A binder for this site on a DUF982 domain-containing protein from an unclassified Mesorhizobium had to cover exposed aromatic and aliphatic side chains while finding partners for the charged groups between them. Burying a charge without a partner is costly, because it loses its contact with water.

Target sequence: MTKKSFGRPVPILVGLGFPRHVENIWQAYDVLNEWPSRGPAHKAAFDACRAGLADEVDAETVRAAFEAFARKAGILAHDVAAEIPGRHQSHCGSRRRLKCPAGHVTC

Starting binder: SKLSKREALDIIEKALAKNRKRFQKEERRFQKLAKKSGDKAAVRRAFRKSYRRHRRQSRKIRDKVFKALQ

This is the structural model for those sequences.
């Protein structure tokens, strides 16, 4: 019944911006196993997941490593949401319309 | 004799490899489709359905292998 749960989920964006709440080590393992790139943060998080599933480290140690990976990969949903509000659309000038005809906007 | 937890994880990882590779190819197809599509929201919805199915398939594989190793 115990699934090696995190104290708090790690909310991430996967695929084409699809939100996912990562709640335990197995879910983190699945995300990392499927991830297309394998940099140092990925290795650290994947090794932590394996260690956690082998009962060598606690779930919070794994959560920290997974969160660090998600932050480096730019997929941590909280940082994206905070970045968007923290990058508040400056009310500079009076129109937001860039040179985008027919409803085009700059991303 | 009983396998170590690390050895069981190695077996599970190998059992997931084909499903992972299939999904990685599918994800790349969806990414390309999203770039070409005039209806990006529809592509995202179709991808989300595919992604949820893949997660279910991966969990079933893990659970089956884990039971077989008990």
């Amino acid at each position: 019944m115990t699934k090696k749960s995190f104290g708090r989920p790690v909310p991430i964006l996967v695929g084409l911006g699809f939100p996912r709440h990562v709640e335990n080590i197995w879910q983190a393992y699945d995300v990392l196993n499927e991830w297309p790139s394998r940099g140092p943060a990925h290795k650290a998080a994947f090794d932590a997941c394996r260690a956690g599933l082998a009962d060598e480290v606690d779930a919070e140690t794994v959560r920290a490593a997974f969160e660090a990976f998600a932050r480096k990969a730019g997929i941590l949903a909280h940082d994206v949401a905070a970045e968007i509000p923290g990058r508040h659309q400056s009310h500079c000038g009076s129109r937001r319309r860039l040179k985008c005809p027919a409803g085009h906007v700059t991303c | 004799s009983k396998l170590s937890k690390r050895e069981a994880l190695d077996i599970i990882e190998k059992a997931l490899a084909k499903n992972r590779k299939r999904f990685q190819k599918e994800e790349r197809r969806f990414q390309k489709l999203a770039k070409k599509s005039g209806d990006k929201a529809a592509v995202r919805r179709a991808f989300r359905k595919s992604y949820r199915r893949h997660r279910r398939q991966s969990r079933k594989i893990r659970d089956k292998v884990f039971k077989a190793l008990q």

All structures and outcomes described here were computed, and none was measured in an experiment. The 70-residue minibinder met the target with two helices. Helix 1 placed Leu9, Asp10 and Glu13 around target Arg50, while helix 2 stretched from target Leu16 and Phe18 to Trp26 and Asp30.

The first design combined Gln31→Thr, Ala34→Leu and Phe47→Met, and scored level with the start. All three positions lay near target Leu16. Thr31 and Leu34 made little or no contact, while Met47 kept Leu16 and exchanged target Gly15 for Phe18. The changes were not kept.

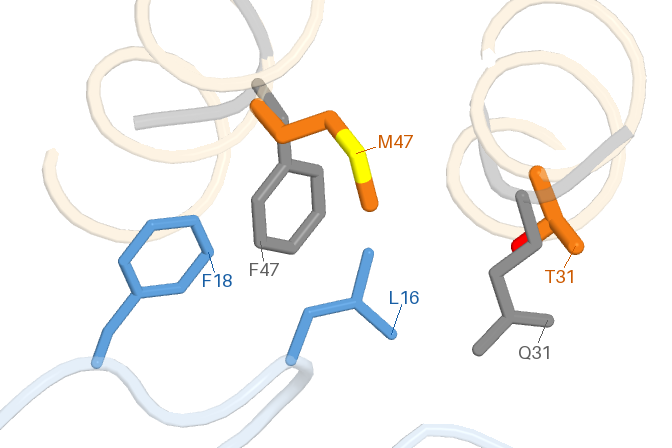
Phe47→Met and Gln31→Thr near target Leu16 and Phe18, with old side chains gray, new ones orange and target residues blue. Dashes in these pictures mark polar contacts in a single prediction; the text counts only contacts that most of the models share.

With Tyr51→Arg in helix 2, the binder was predicted to bind far more weakly. The tyrosine had rested against target Val14, Phe18 and Arg20 and hydrogen-bonded to that arginine. Its replacement only grazed all three, probably because a flexible, positive side chain suited neither the hydrophobic surface nor the neighbouring charge.

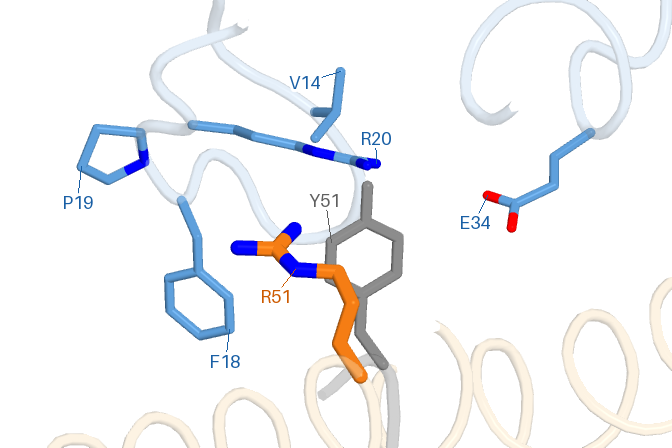
Tyr51→Arg beside target Val14, Phe18 and Arg20.

Tyr51→Gln scored below the start. Glutamine merely brushed target Val14, Gly15 and Phe18. Since a neutral replacement also lost ground, the ring itself seemed to matter, and charge may have explained arginine's larger penalty.

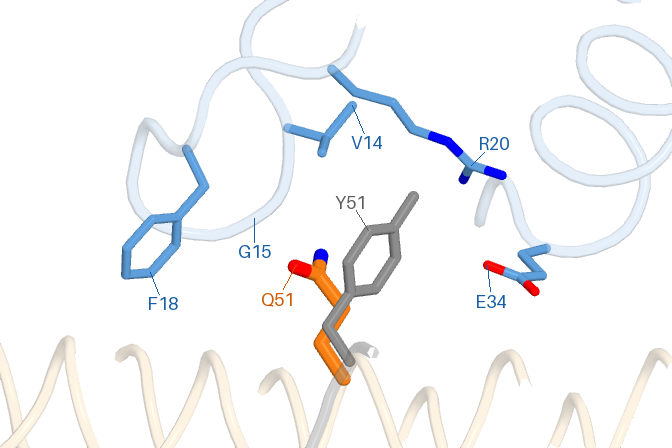
Tyr51→Gln with target Val14, Gly15, Phe18 and Arg20.

Together, Glu13→Gln, Gln31→Glu and Arg62→Ser scored far below the start. Position 13 lost its salt bridge to target Arg50 and its hold on Tyr29, position 62 lost its salt bridge to target Asp30, and Glu31 made no lasting contact. Removing two charge pairs was a plausible cause, though their effects could not be separated.

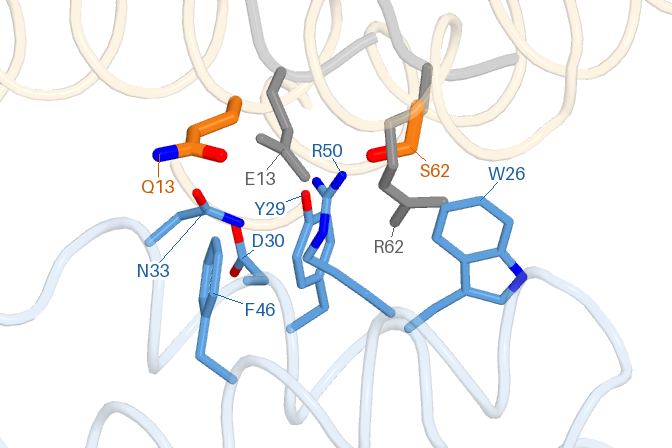
Glu13→Gln and Arg62→Ser among target Trp26, Tyr29, Asp30 and Arg50.

Gln24→Leu, in helix 1, was predicted to bind more tightly and gave the best design so far. A hydrogen bond to the backbone of target Glu34 gave way to packing against Pro36, whose nonpolar ring likely suited leucine. Binder Arg20 also gained hydrogen bonds to the target backbone at Asn33 and Trp35, and binder Tyr51 gained one to Glu34, so some benefit may have been indirect.

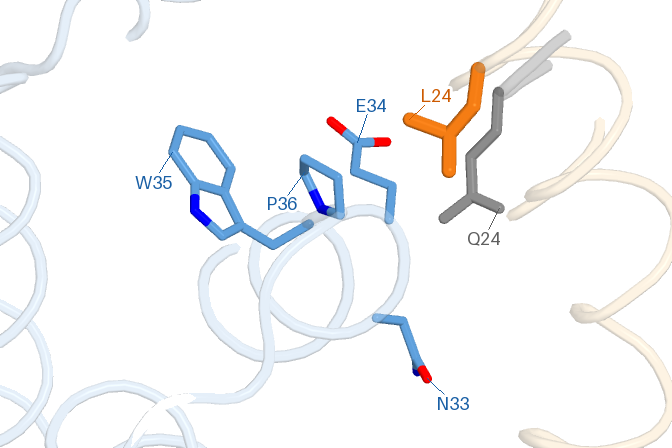
Gln24→Leu next to target Glu34, Trp35 and Pro36.

Adding Arg62→Tyr in helix 2 gave a design that scored below the Leu24 binder. Tyrosine touched target Trp26, Tyr29 and Asp30, but offered Asp30 a hydrogen bond in place of a salt bridge. The binder also shifted, and its Arg20 lost both backbone bonds. The extra aromatic contact apparently did not repay these losses.

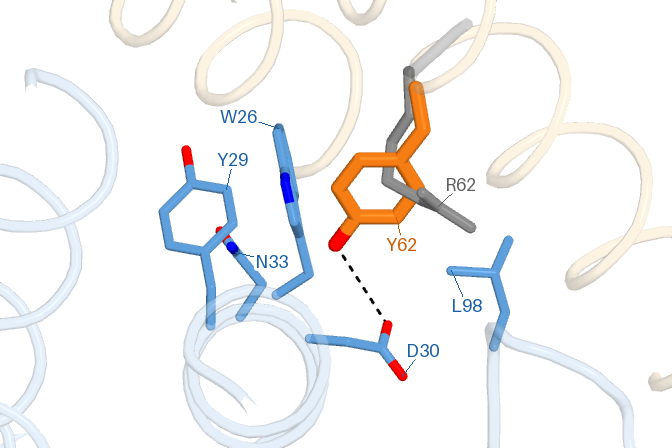
Arg62→Tyr near target Trp26, Tyr29 and Asp30.

Asp10→Glu left predicted binding about the same and was set aside. The longer side chain lost the salt bridge to target Arg50, suggesting that this pair was dispensable, although binder Arg6 also ceased to crowd that like charge, which may have compensated.

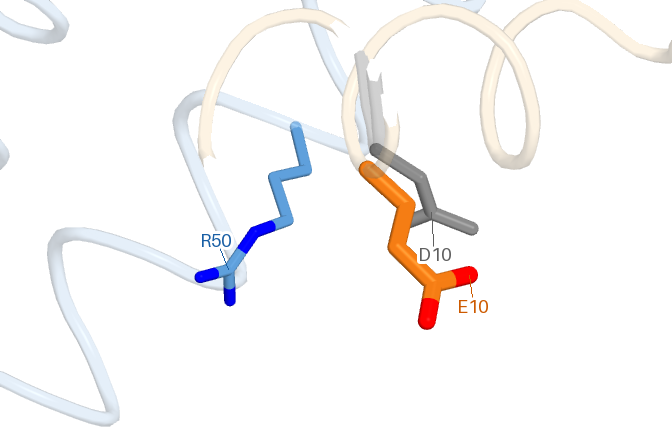
Asp10→Glu and target Arg50.

A design carrying Glu13→Trp, Arg44→Thr and Arg48→Tyr was predicted to bind far more weakly than the best design so far. Trp13 spread across target Tyr29, Leu32, Asn33 and Phe46 but gave up the Arg50 salt bridge and Tyr29 hydrogen bond. Thr44 largely released target Leu16, while Tyr48 retained Phe18. Losing the glutamate was one likely contributor.

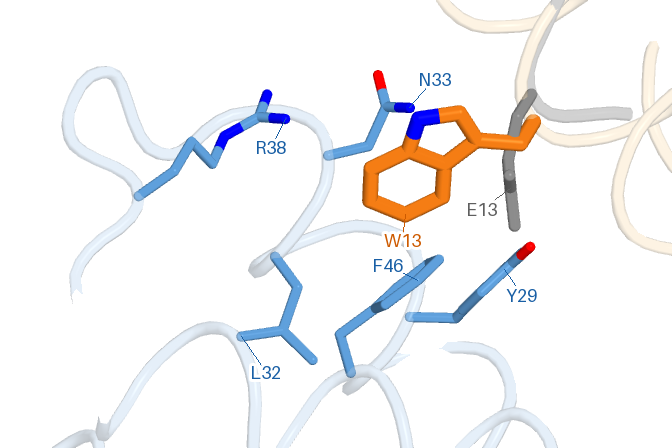
Glu13→Trp among target Tyr29, Leu32, Asn33 and Phe46.

Phe66→Met, near the end of helix 2, scored on a par with the best design so far and was dropped. Contact with target Trp26 disappeared, so this aromatic pairing seemed to contribute little.

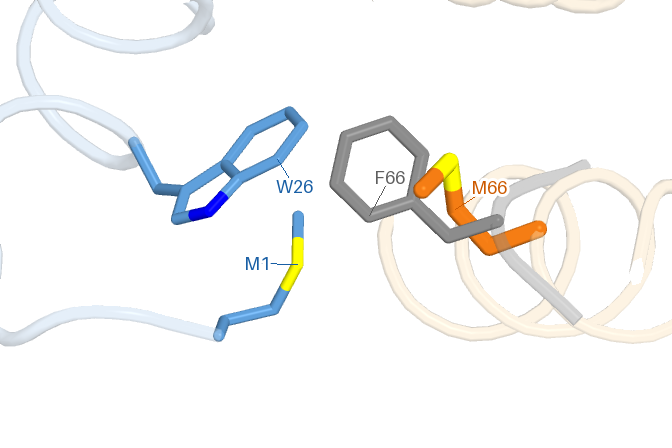
Phe66→Met near target Met1 and Trp26.

On its own, Glu13→Asn weakened predicted binding. The shorter, neutral side chain still touched target Tyr29 and bonded to Asn33, but lost the Tyr29 hydrogen bond, Phe46 packing and Arg50 salt bridge, and the binder moved. Consistent with both earlier replacements, this position appeared to need glutamate's reach and charge.

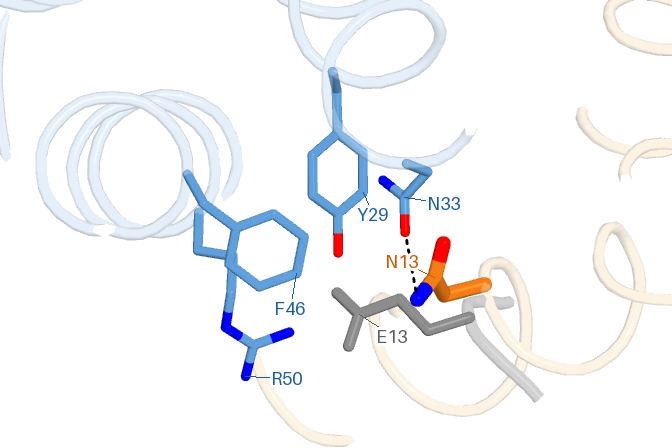
Glu13→Asn with target Tyr29, Asn33, Phe46 and Arg50.

Glu27→Ser in helix 1 made no appreciable difference to predicted binding and was not retained. Glutamate had only skimmed target Gly15, so little was lost when serine found no partner.

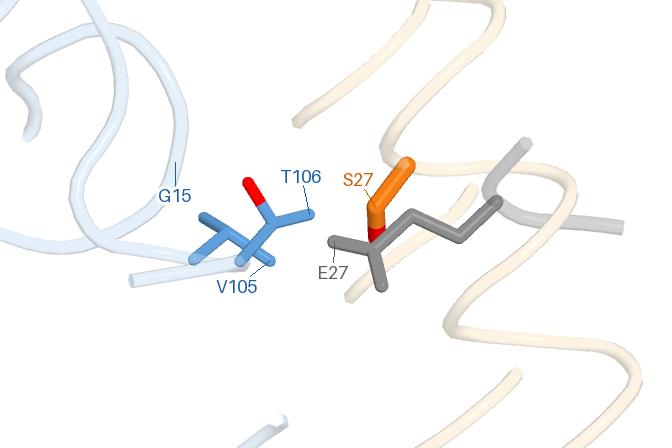
Glu27→Ser near target Gly15, Val105 and Thr106.

The design with Arg44→Gln in helix 2 scored about even with the Leu24 binder, which stayed in place. Glutamine reproduced both the packing against target Leu16 and the hydrogen bond to its backbone, neither of which required a charge.

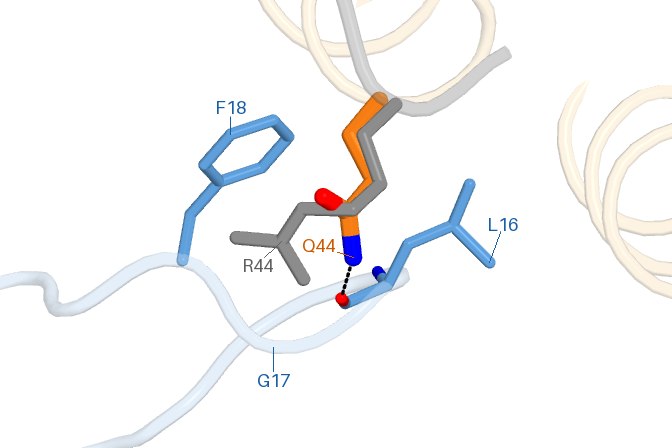
Arg44→Gln beside target Leu16, Gly17 and Phe18.

Ser58→Gln in helix 2 scored above the best design so far and was carried forward. Serine had made no stable contact, whereas glutamine lay against target Asp30 and hydrogen-bonded to its backbone. Its extra length presumably let a polar group span the gap.

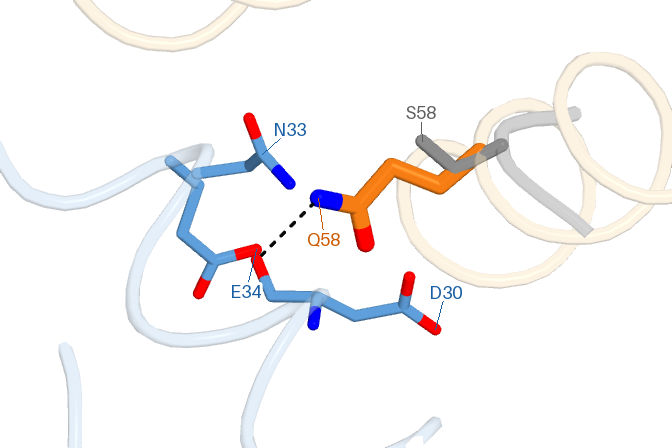
Ser58→Gln with target Asp30, Asn33 and Glu34.

One position away, Gln57→Glu scored much like the design with Leu24 and Gln58, and was not adopted. Neither side chain engaged the target. Successive helical residues point about 100 degrees apart, so neighbours can have very different roles.

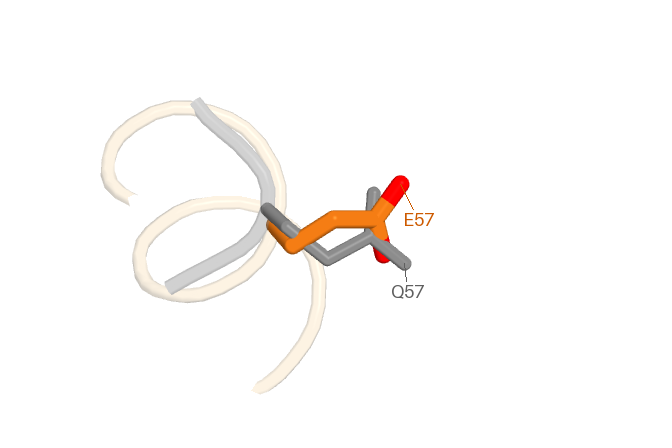
Gln57→Glu, with no target residue near enough to draw.

Leu16→Tyr, Arg44→Ala and Phe66→Leu produced a binder predicted to bind more tightly, and all three were kept. In helix 1, Tyr16 preserved leucine's contact with target Asn33 and added packing and a hydrogen bond to Asp30. Ala44 surrendered backbone bonds to target Leu16 and Gly17, while Leu66 stayed against Trp26. The tyrosine offered a tempting explanation, but it was never tested alone.

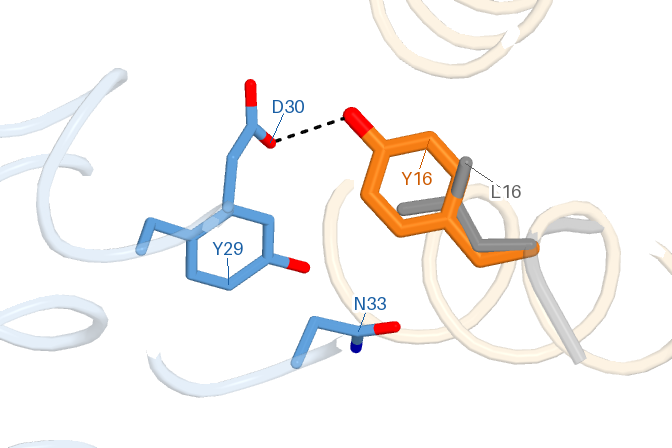
Binder Leu16→Tyr beside target Tyr29, Asp30 and Asn33.

Built on that design, Asp10→Asn, Tyr16→Trp and Ala34→Val scored below it. Asn10 reduced the salt bridge with target Arg50 to a hydrogen bond, Trp16 touched target Tyr29 and Asn33 but left Asp30, and Val34 remained on target Leu16. The missing Asp30 bond may have mattered, though no change was isolated.

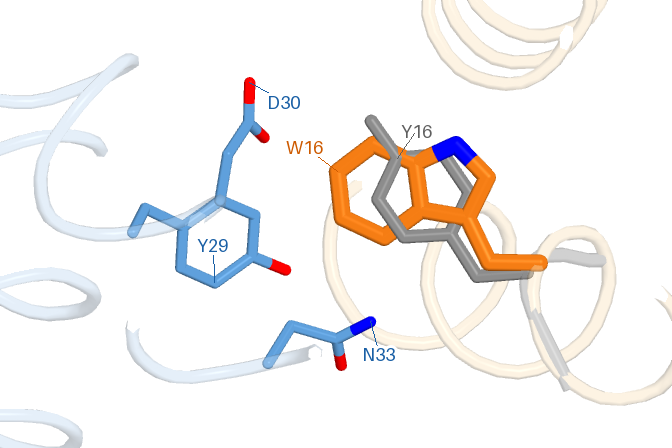
Tyr16→Trp near target Tyr29, Asp30 and Asn33.

The best design overall therefore carried Leu16→Tyr, Gln24→Leu, Arg44→Ala, Ser58→Gln and Phe66→Leu. It scored far above the start, and its interface was predicted with confidence.

Final binder: SKLSKREALDIIEKAYAKNRKRFLKEERRFQKLAKKSGDKAAVARAFRKSYRRHRRQQRKIRDKVLKALQ

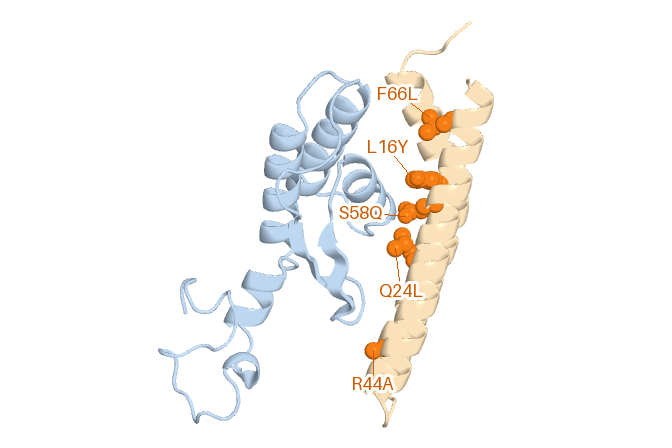
The final complex, with the target pale blue, the binder pale orange and side chains that differ from the start as orange spheres.

The predictions favored a binder with Glu13 against target Tyr29 and Arg50, an aromatic Tyr51 over target Val14, Phe18 and Arg20, and a positive Arg62 paired with target Asp30. They rewarded a nonpolar leucine at 24 beside target Pro36 and a glutamine at 58 long enough to reach the Asp30 backbone, with less direct support for tyrosine at 16. Binder positions 10, 27, 44, 57 and 66 tolerated the single changes tried. The changes to avoid were those that removed the ring at 51 or the charges at 13 and 62, even when a bulkier replacement touched more of the target.